# Editing an antibody Fv against a gammaproteobacterial transcriptional antiterminator

The target is a transcriptional antiterminator from Gammaproteobacteria: MTSHISCDAHDYFEIVCMRRSLIKVTTYNNQEYKGVPYSIDIIERKERLKIETYKGSESILLIDIIKLEAIGNKVTAHNFCVEW

The starting Fv, numbered sequentially along each chain: VH: EVKLHQSGAELVNPGASVKISCKAPGYFKDWLVVEWVKQRPGHGLEWIGEIWPEHEYGNYNEKFKDKATFTADTSSNTAYMQLSSLTSDDSAVYYCAKGAETYWGQGTTVTVSS VL: DIELTQSPSSMYASLGERVTITCKASQDISKDLNWFQQKPGKSPKTLIYHANKLADGVPSRFSGSGSGQDYSLIISSLEFEDMGIYYCLQFKKEPLTFGGGTKLELK

A model of the two together, with the target as the first chain:
Amino acid sequence: MTSHISCDAHDYFEIVCMRRSLIKVTTYNNQEYKGVPYSIDIIERKERLKIETYKGSESILLIDIIKLEAIGNKVTAHNFCVEW
Amino acid sequence: EVKLHQSGAELVNPGASVKISCKAPGYFKDWLVVEWVKQRPGHGLEWIGEIWPEHEYGNYNEKFKDKATFTADTSSNTAYMQLSSLTSDDSAVYYCAKGAETYWGQGTTVTVSS
Amino acid sequence: DIELTQSPSSMYASLGERVTITCKASQDISKDLNWFQQKPGKSPKTLIYHANKLADGVPSRFSGSGSGQDYSLIISSLEFEDMGIYYCLQFKKEPLTFGGGTKLELK
Repeated sequence: MTSHISCDAHDYFEIVCMRRSLIKVTTYNNQEYKGVPYSIDIIERKERLKIETYKGSESILLIDIIKLEAIGNKVTAHNFCVEW
Repeated sequence: EVKLHQSGAELVNPGASVKISCKAPGYFKDWLVVEWVKQRPGHGLEWIGEIWPEHEYGNYNEKFKDKATFTADTSSNTAYMQLSSLTSDDSAVYYCAKGAETYWGQGTTVTVSS
Repeated sequence: DIELTQSPSSMYASLGERVTITCKASQDISKDLNWFQQKPGKSPKTLIYHANKLADGVPSRFSGSGSGQDYSLIISSLEFEDMGIYYCLQFKKEPLTFGGGTKLELK
């Protein structure tokens, strides 16, 4: 149960991957990641966001994410901020 | 050795503007973010800011927020930095770099005449 | 801003000598540090990324080490072509900042 996020939250991650949005992700330990997400992988029942950052590719457990910001998109409606 | 290719040297009058180009070899995917750096003779290096070309998102060092403007043309794999209201303090070599300064351009010398 | 303090600011060394250049950050930068070389009249060239990873095409006599706030660039056996200025760069936190440089001259 705790290895999955809500359907609504999951949809935001899928959308930013499809759009190749520039995002900023904040985890529960206040670590921030800025970059372009490219996939959501499921390994051993755990979902991970794959993001290309300026310092390389990162893999972040979705359950660890407390804030997702989509920034810098030309279409204003594609920019948003959600928190959990 | 992979290098970014920058536009040539500029000699300009005070108060003018200059636009420096930076062209990446290959495809836009390898060009996630472009950093801009200033080097003055006898001074260190200063980070001006960055552009994420796919999104046309510029992120500026506060020191340069009113001096530099970043743009990009994804169809030509070229990033641009415009420097405005030039003074003698803007005389420097300007570099573009890919990512965390992994690959550098050859530099563009800007000389602001007195 | 994270300050990077390089030591020494300049030095002379002989061919074949082991050279160590240090970079101290004002706070933990978690190996988010690159080293690059700038030869006179040329553009910078990255030598080491992420504190200890050798960049493509860089001779194996170059290495990097360190963690936290303290980092080193090491040239195991100095060559003619190694003359120039060496810089560290942190990319842990914006603004990105550079060390003041270390000028390396052959004796």

All structures and binding effects here come from computer predictions, not measurements.

## VH G99D

VH G99D leaves predicted binding unchanged. This CDR-H3 position only grazes target Y54 as either glycine or aspartate, so the added charge finds no evident partner. Elsewhere, VL H50 stops packing against target K55. The starting design remains the template.

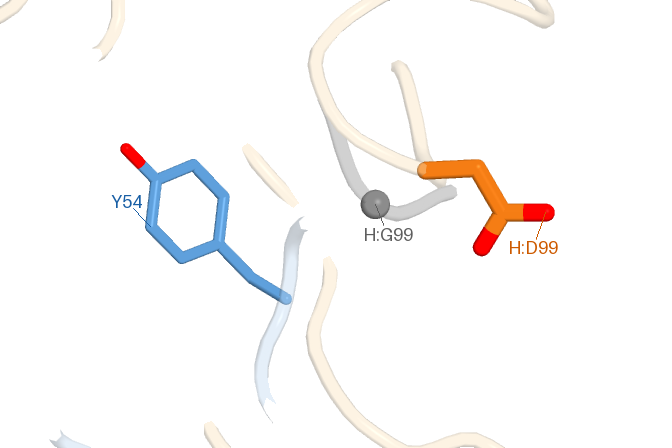
VH G99D beside Y54, with the old side chain in gray, the new one in orange and target residues in blue. In every panel, a dashed line is a polar contact in that particular model; some don't hold up in repeat predictions, and the text doesn't count them.

## VH W52F, VH E56T and VL F91R

Together, VH W52F, VH E56T and VL F91R sharply reduce predicted binding, and no reliable complex emerges. In the template, VH W52 spreads across target L22, K34, G35 and V36, VH E56 forms a salt bridge with target K74, and VL F91 lies against target Y54 and K55. A smaller ring, a lost charge and an arginine beside a lysine could each hurt.

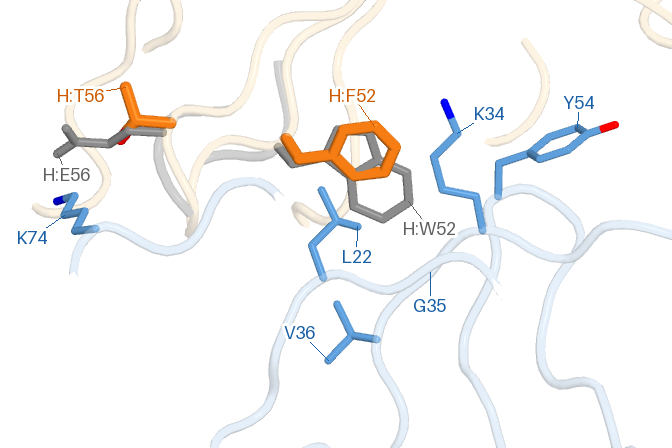
VH W52F and E56T with target L22, K34, G35, V36, Y54 and K74.

## VH E54W, VL D32W and VL H50S

The calculation disfavors VH E54W with VL D32W and H50S. VH E54 gives up its salt bridge to target R20 for a tryptophan with no lasting contact. VL W32 packs against target Y33 and K55 but cannot pair with the lysine's charge as aspartate did, and VL S50 loses histidine's hydrogen bond to that lysine's backbone. Added bulk seems a poor trade for these polar interactions.

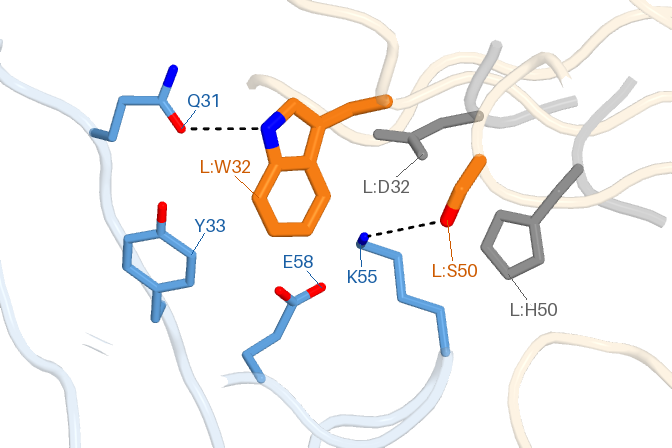
VL D32W and H50S with target Q31, Y33, K55 and E58.

## VH H55L, VH G99E and VL H50W

VH H55L, VH G99E and VL H50W are predicted to be strongly deleterious as a set, leaving the binding mode uncertain. In CDR-H2, VH H55 hydrogen-bonds to the backbone of target R20 and L22, which a leucine side chain cannot do. That may matter, although the larger residues at the other two sites could also interfere.

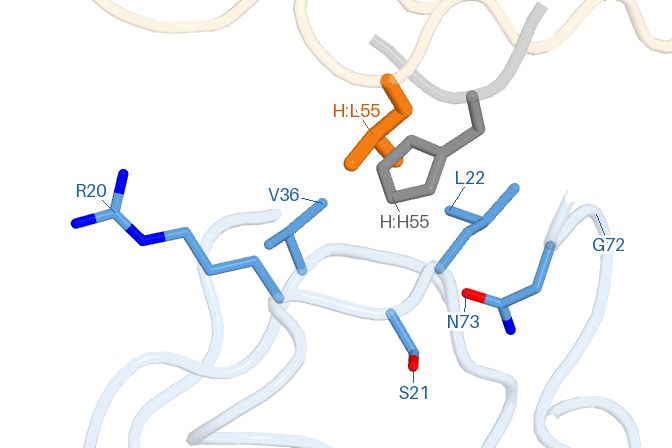
VH H55L with target R20, S21, L22, V36, G72 and N73.

## VH H55D, G99M and A100W

With VH H55D, G99M and A100W, predicted binding falls steeply and the Fv has no dependable placement. Aspartate is shorter than histidine and normally cannot donate a side-chain hydrogen bond. The two small CDR-H3 residues at the edge of target Y54 also become bulky, so crowding is another possible cause.

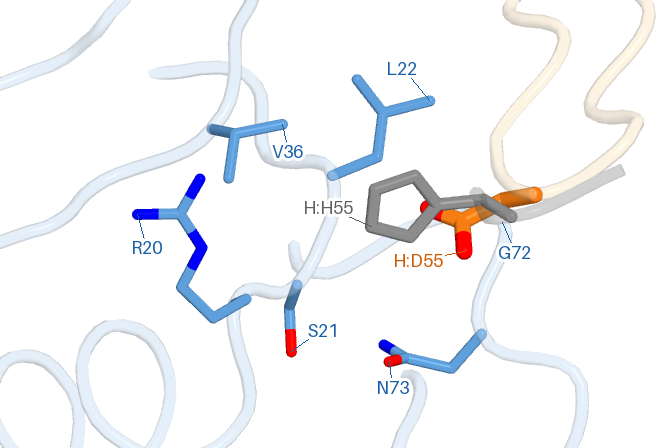
VH H55D with target R20, S21, L22, V36, G72 and N73.

## VL L96W

VL L96W improves predicted binding. The leucine in CDR-L3 hardly reaches target Y54, whereas tryptophan packs against it. The broad indole probably fills space beside this loop tyrosine that leucine leaves open. This candidate becomes the template.

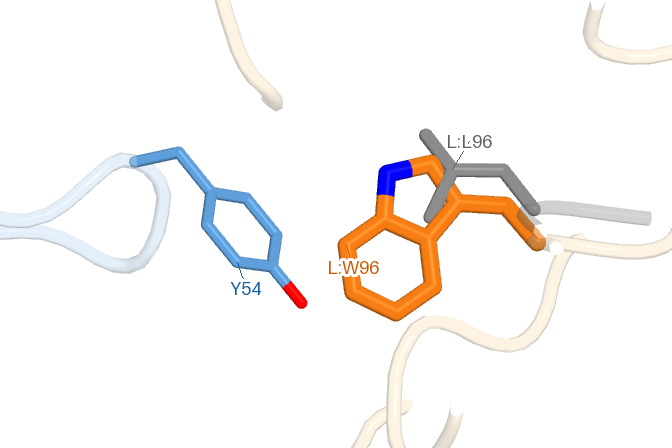
VL L96W beside target Y54.

## VL A55K

VL A55K is predicted to be neutral. Neither alanine nor lysine at this CDR-L2 position holds a contact with the target, and the edit is not kept.

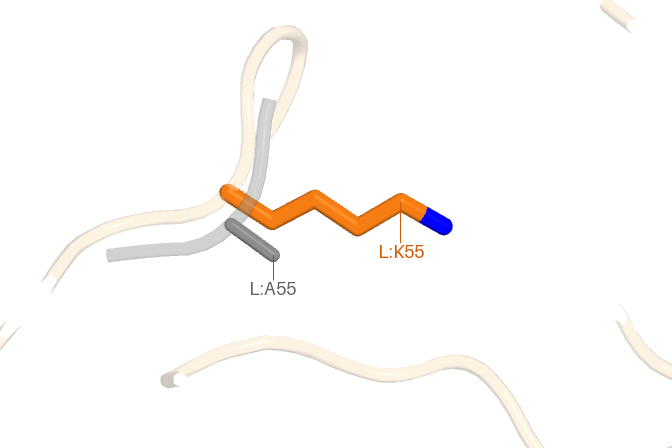
VL A55K, with no target residue near enough to draw.

## VH F28D, N59S and G99D

The calculation favors VH F28D, N59S and G99D, and all three enter the template. In CDR-H2, VH S59 hydrogen-bonds to target K34, which asparagine only brushed. VH position 28 stays off the interface, and VH position 99 still just skims target Y54. The serine hydroxyl is the most visible explanation, but its effect is not isolated.

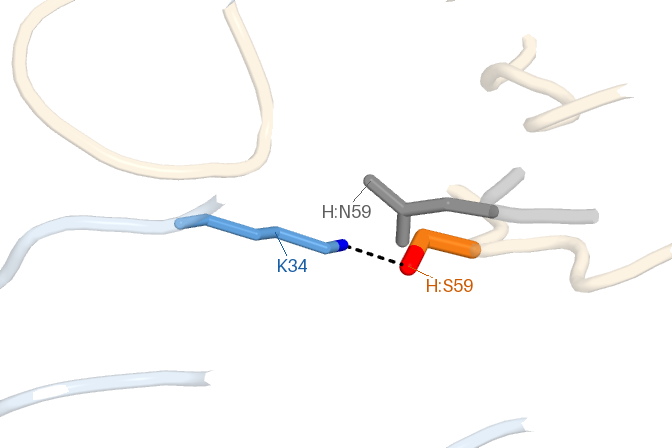
VH N59S beside target K34.

## VH L32I, VH Y57K, VH S59R and VL W96N

Predicted binding is greatly reduced by VH L32I, Y57K and S59R with VL W96N, and no trustworthy complex is found. In the template, VH L32 rests on target V36, E52 and T53, and VH Y57 covers target L22, I71 and G72. Both change shape here, while VL position 96 loses its ring against target Y54. Arginine at VH position 59 may also repel target K34.

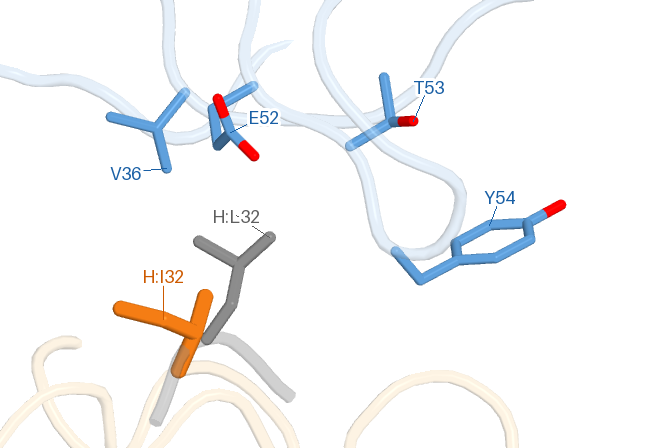
VH L32I, overlaid on the template's pose, with target V36, E52, T53 and Y54.

## VH K29T, VH A100G and VL F91Y

VH K29T, VH A100G and VL F91Y make no appreciable difference to predicted binding, so the template stands. VH G100 replaces alanine's packing on target Y54 with a hydrogen bond between the backbones. VL Y91 still lies against target Y54 and K55 but loses its own backbone bond to the tyrosine, and VL H50 no longer packs on the lysine. These shifts may cancel. VH position 29 stays out of contact.

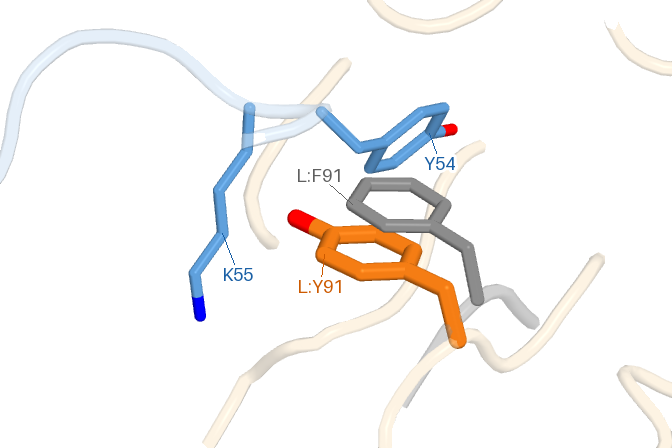
VL F91Y with target Y54 and K55.

## VH P53L, VH D99G, VL K31N and VL F91Y

The combination of VH P53L and D99G with VL K31N and F91Y is neutral in the calculation and is not adopted. VH position 53 and VL position 31 make no lasting contacts, and VH position 99 remains marginal. This time VL Y91 keeps both its packing and its backbone bond to target Y54, suggesting that either ring fits. VH W52 gains contact with target T53, while VL H50 loses its packing on target K55.

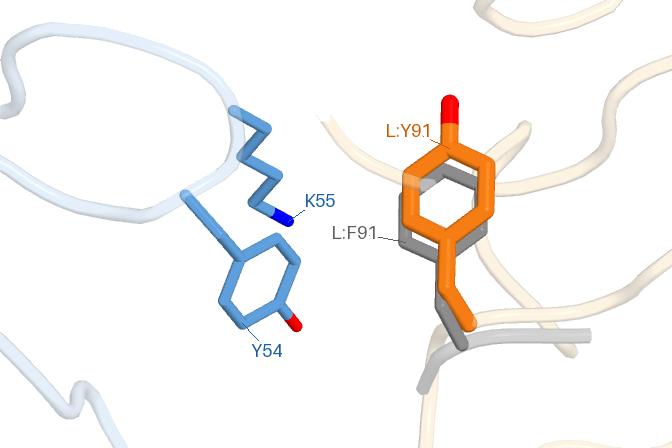
VL F91Y next to target Y54 and K55.

## VH L32A, VH E50R, VH Y57F and VL D32M

VH L32A, E50R and Y57F with VL D32M are heavily disfavored, yielding no credible modelled complex. VH E50 had paired with target K34, and VL D32 with target K55. The first charge is now reversed and the second removed, a plausible source of trouble. Alanine also offers less surface to target V36, and the effect of dropping the VH Y57 hydroxyl cannot be separated out.

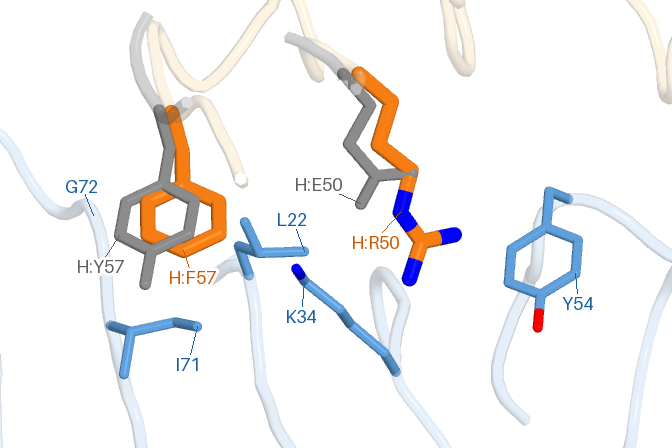
VH Y57F and E50R, overlaid on the template's pose, with target L22, K34, Y54, I71 and G72.

## VH W31F, VH H55Q, VH A100G and VL F91Y

VH W31F, H55Q and A100G with VL F91Y are predicted to be beneficial, and this candidate becomes the template. VH Q55 keeps the hydrogen bond to the target R20 backbone and loses the one to target L22, but packs against target L22 and G72. Its neighbors VH E54 and E56 gain packing on target R20 and K74, suggesting that CDR-H2 sits more snugly.

VH G100 again bonds to the backbone of target Y54, with VL Y91 packed alongside. Those two edits were part of a neutral set earlier, so glutamine is a plausible contributor, though VH F31 could act indirectly without touching the target.

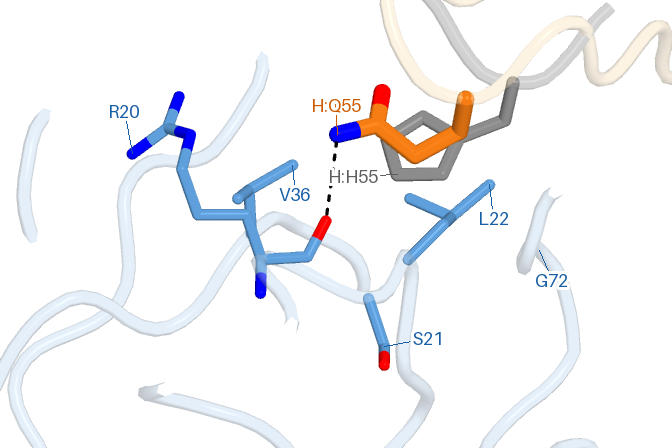
VH H55Q with target R20, S21, L22, V36 and G72.

## VH Q55H, VH S59N, VH G100A and VL W96L

Restoring four starting residues through VH Q55H, S59N and G100A and VL W96L markedly reduces predicted binding. Leucine again falls short of target Y54, and alanine trades glycine's backbone bond for packing. Histidine regains its bond to target L22 but leaves target G72, while VH E54 loses packing on target R20. VH position 59 only brushes target K34, as serine does in the current template. Losing tryptophan probably explains part of the drop, since it helped on its own.

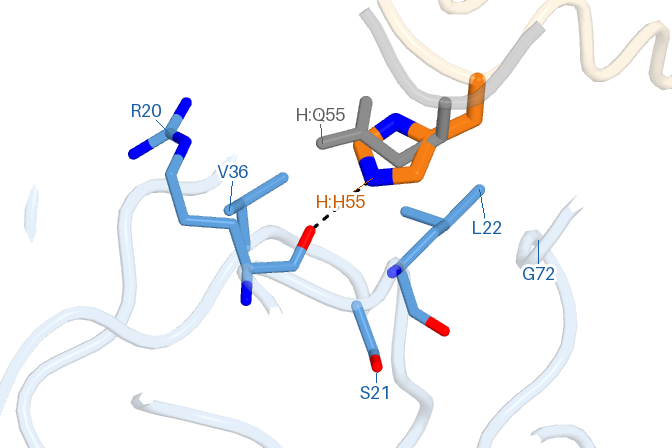
VH Q55H with target R20, S21, L22, V36 and G72.

## VH K29D, Q55H, G100S and E101M

VH K29D, Q55H, G100S and E101M are predicted to be deleterious together. Histidine's return again coincides with lost packing on target G72 and between VH E54 and target R20. VH S100 bonds to the target Y54 backbone through its side chain instead of its main chain, and the other two sites stay out of contact. The pattern fits a preference for glutamine without proving it.

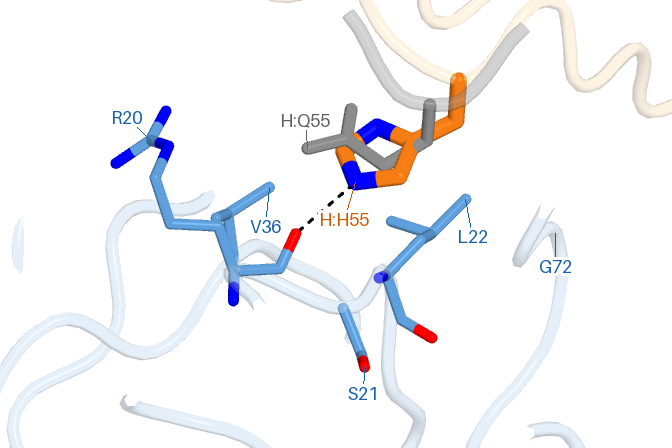
VH Q55H among target R20, S21, L22, V36 and G72.

## VH L32K, Q55W and E101Y

Predicted binding drops substantially with VH L32K, Q55W and E101Y. VH K32 gains a salt bridge to target E52 and a hydrogen bond to the target T53 backbone, but loses leucine's packing. VH W55 keeps the bond to target R20 and reaches target V36, which VH W52 no longer touches. VH Y101 merely skirts target Y54. The new contacts apparently cannot make up for disturbed packing around target V36.

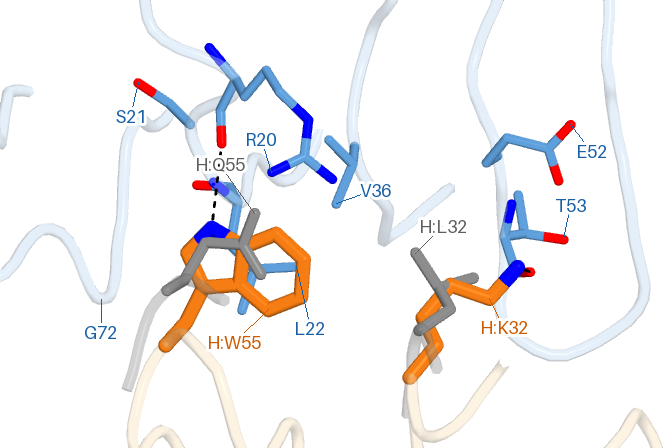
VH Q55W and L32K with target R20, S21, L22, V36, E52, T53 and G72.

## VH L32Q, VH Y57K and VL Y91K

The calculation strongly disfavors VH L32Q and Y57K with VL Y91K. Glutamine retains only a faint contact with target E52. VH K57 loses tyrosine's contact with target I71, VL K91 loses contact with target K55, and VH W52 no longer packs on target K34. Flexible polar side chains probably cover these surfaces poorly, and the added lysines face an already basic site.

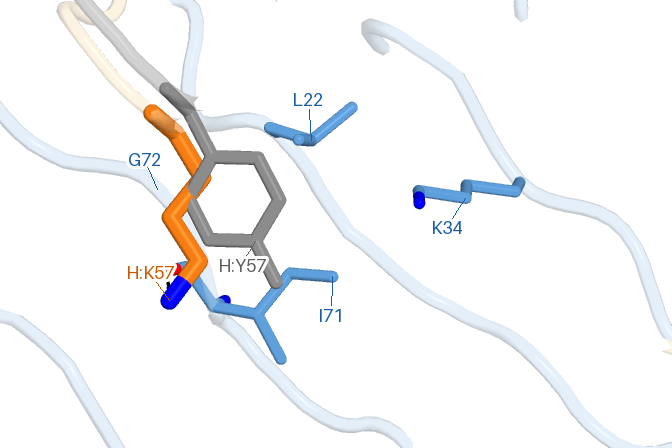
VH Y57K with target L22, K34, I71 and G72.

## What this target wants from a binder

The best design carries VH F28D, W31F, H55Q, N59S, G99D and A100G, plus VL F91Y and L96W. Its predicted binding is much improved over the start, and its interface is modelled with confidence.

Its sequence: VH: EVKLHQSGAELVNPGASVKISCKAPGYDKDFLVVEWVKQRPGHGLEWIGEIWPEQEYGSYNEKFKDKATFTADTSSNTAYMQLSSLTSDDSAVYYCAKDGETYWGQGTTVTVSS VL: DIELTQSPSSMYASLGERVTITCKASQDISKDLNWFQQKPGKSPKTLIYHANKLADGVPSRFSGSGSGQDYSLIISSLEFEDMGIYYCLQYKKEPWTFGGGTKLELK

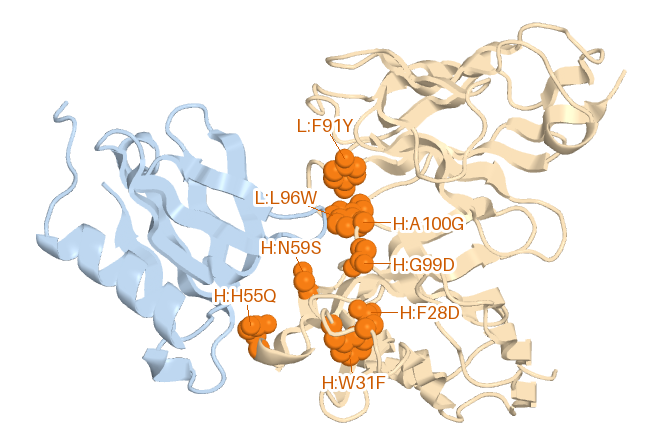
The final complex, with the target in pale blue, the binder in pale orange and side chains that differ from the start as orange spheres.

The predictions favor hydrophobic and aromatic cover for the target's strands: VH L32 and W52 around target V36, and VH W52 and Y57 around target L22. Target Y54 suits an enclosure of VH V33, VL W96 and phenylalanine or tyrosine at VL position 91. The tryptophan has the clearest support, as the only edit to help in isolation.

They also favor acidic partners for the target's basic residues: VH E50 and VL E94 for K34, VH E54 for R20, VH E56 for K74 and VL D32 for K55. At VH position 55, a hydrogen-bond donor reaching the target R20 backbone appears useful, with glutamine the likely preference. Small residues fit at VH positions 59 and 100.

Disfavored candidates tend to strip those acids, add positive charge near the target's lysines, or replace the packing leucine and rings with smaller or polar residues. These warnings rest on combined edits, so the cost of any single one remains uncertain.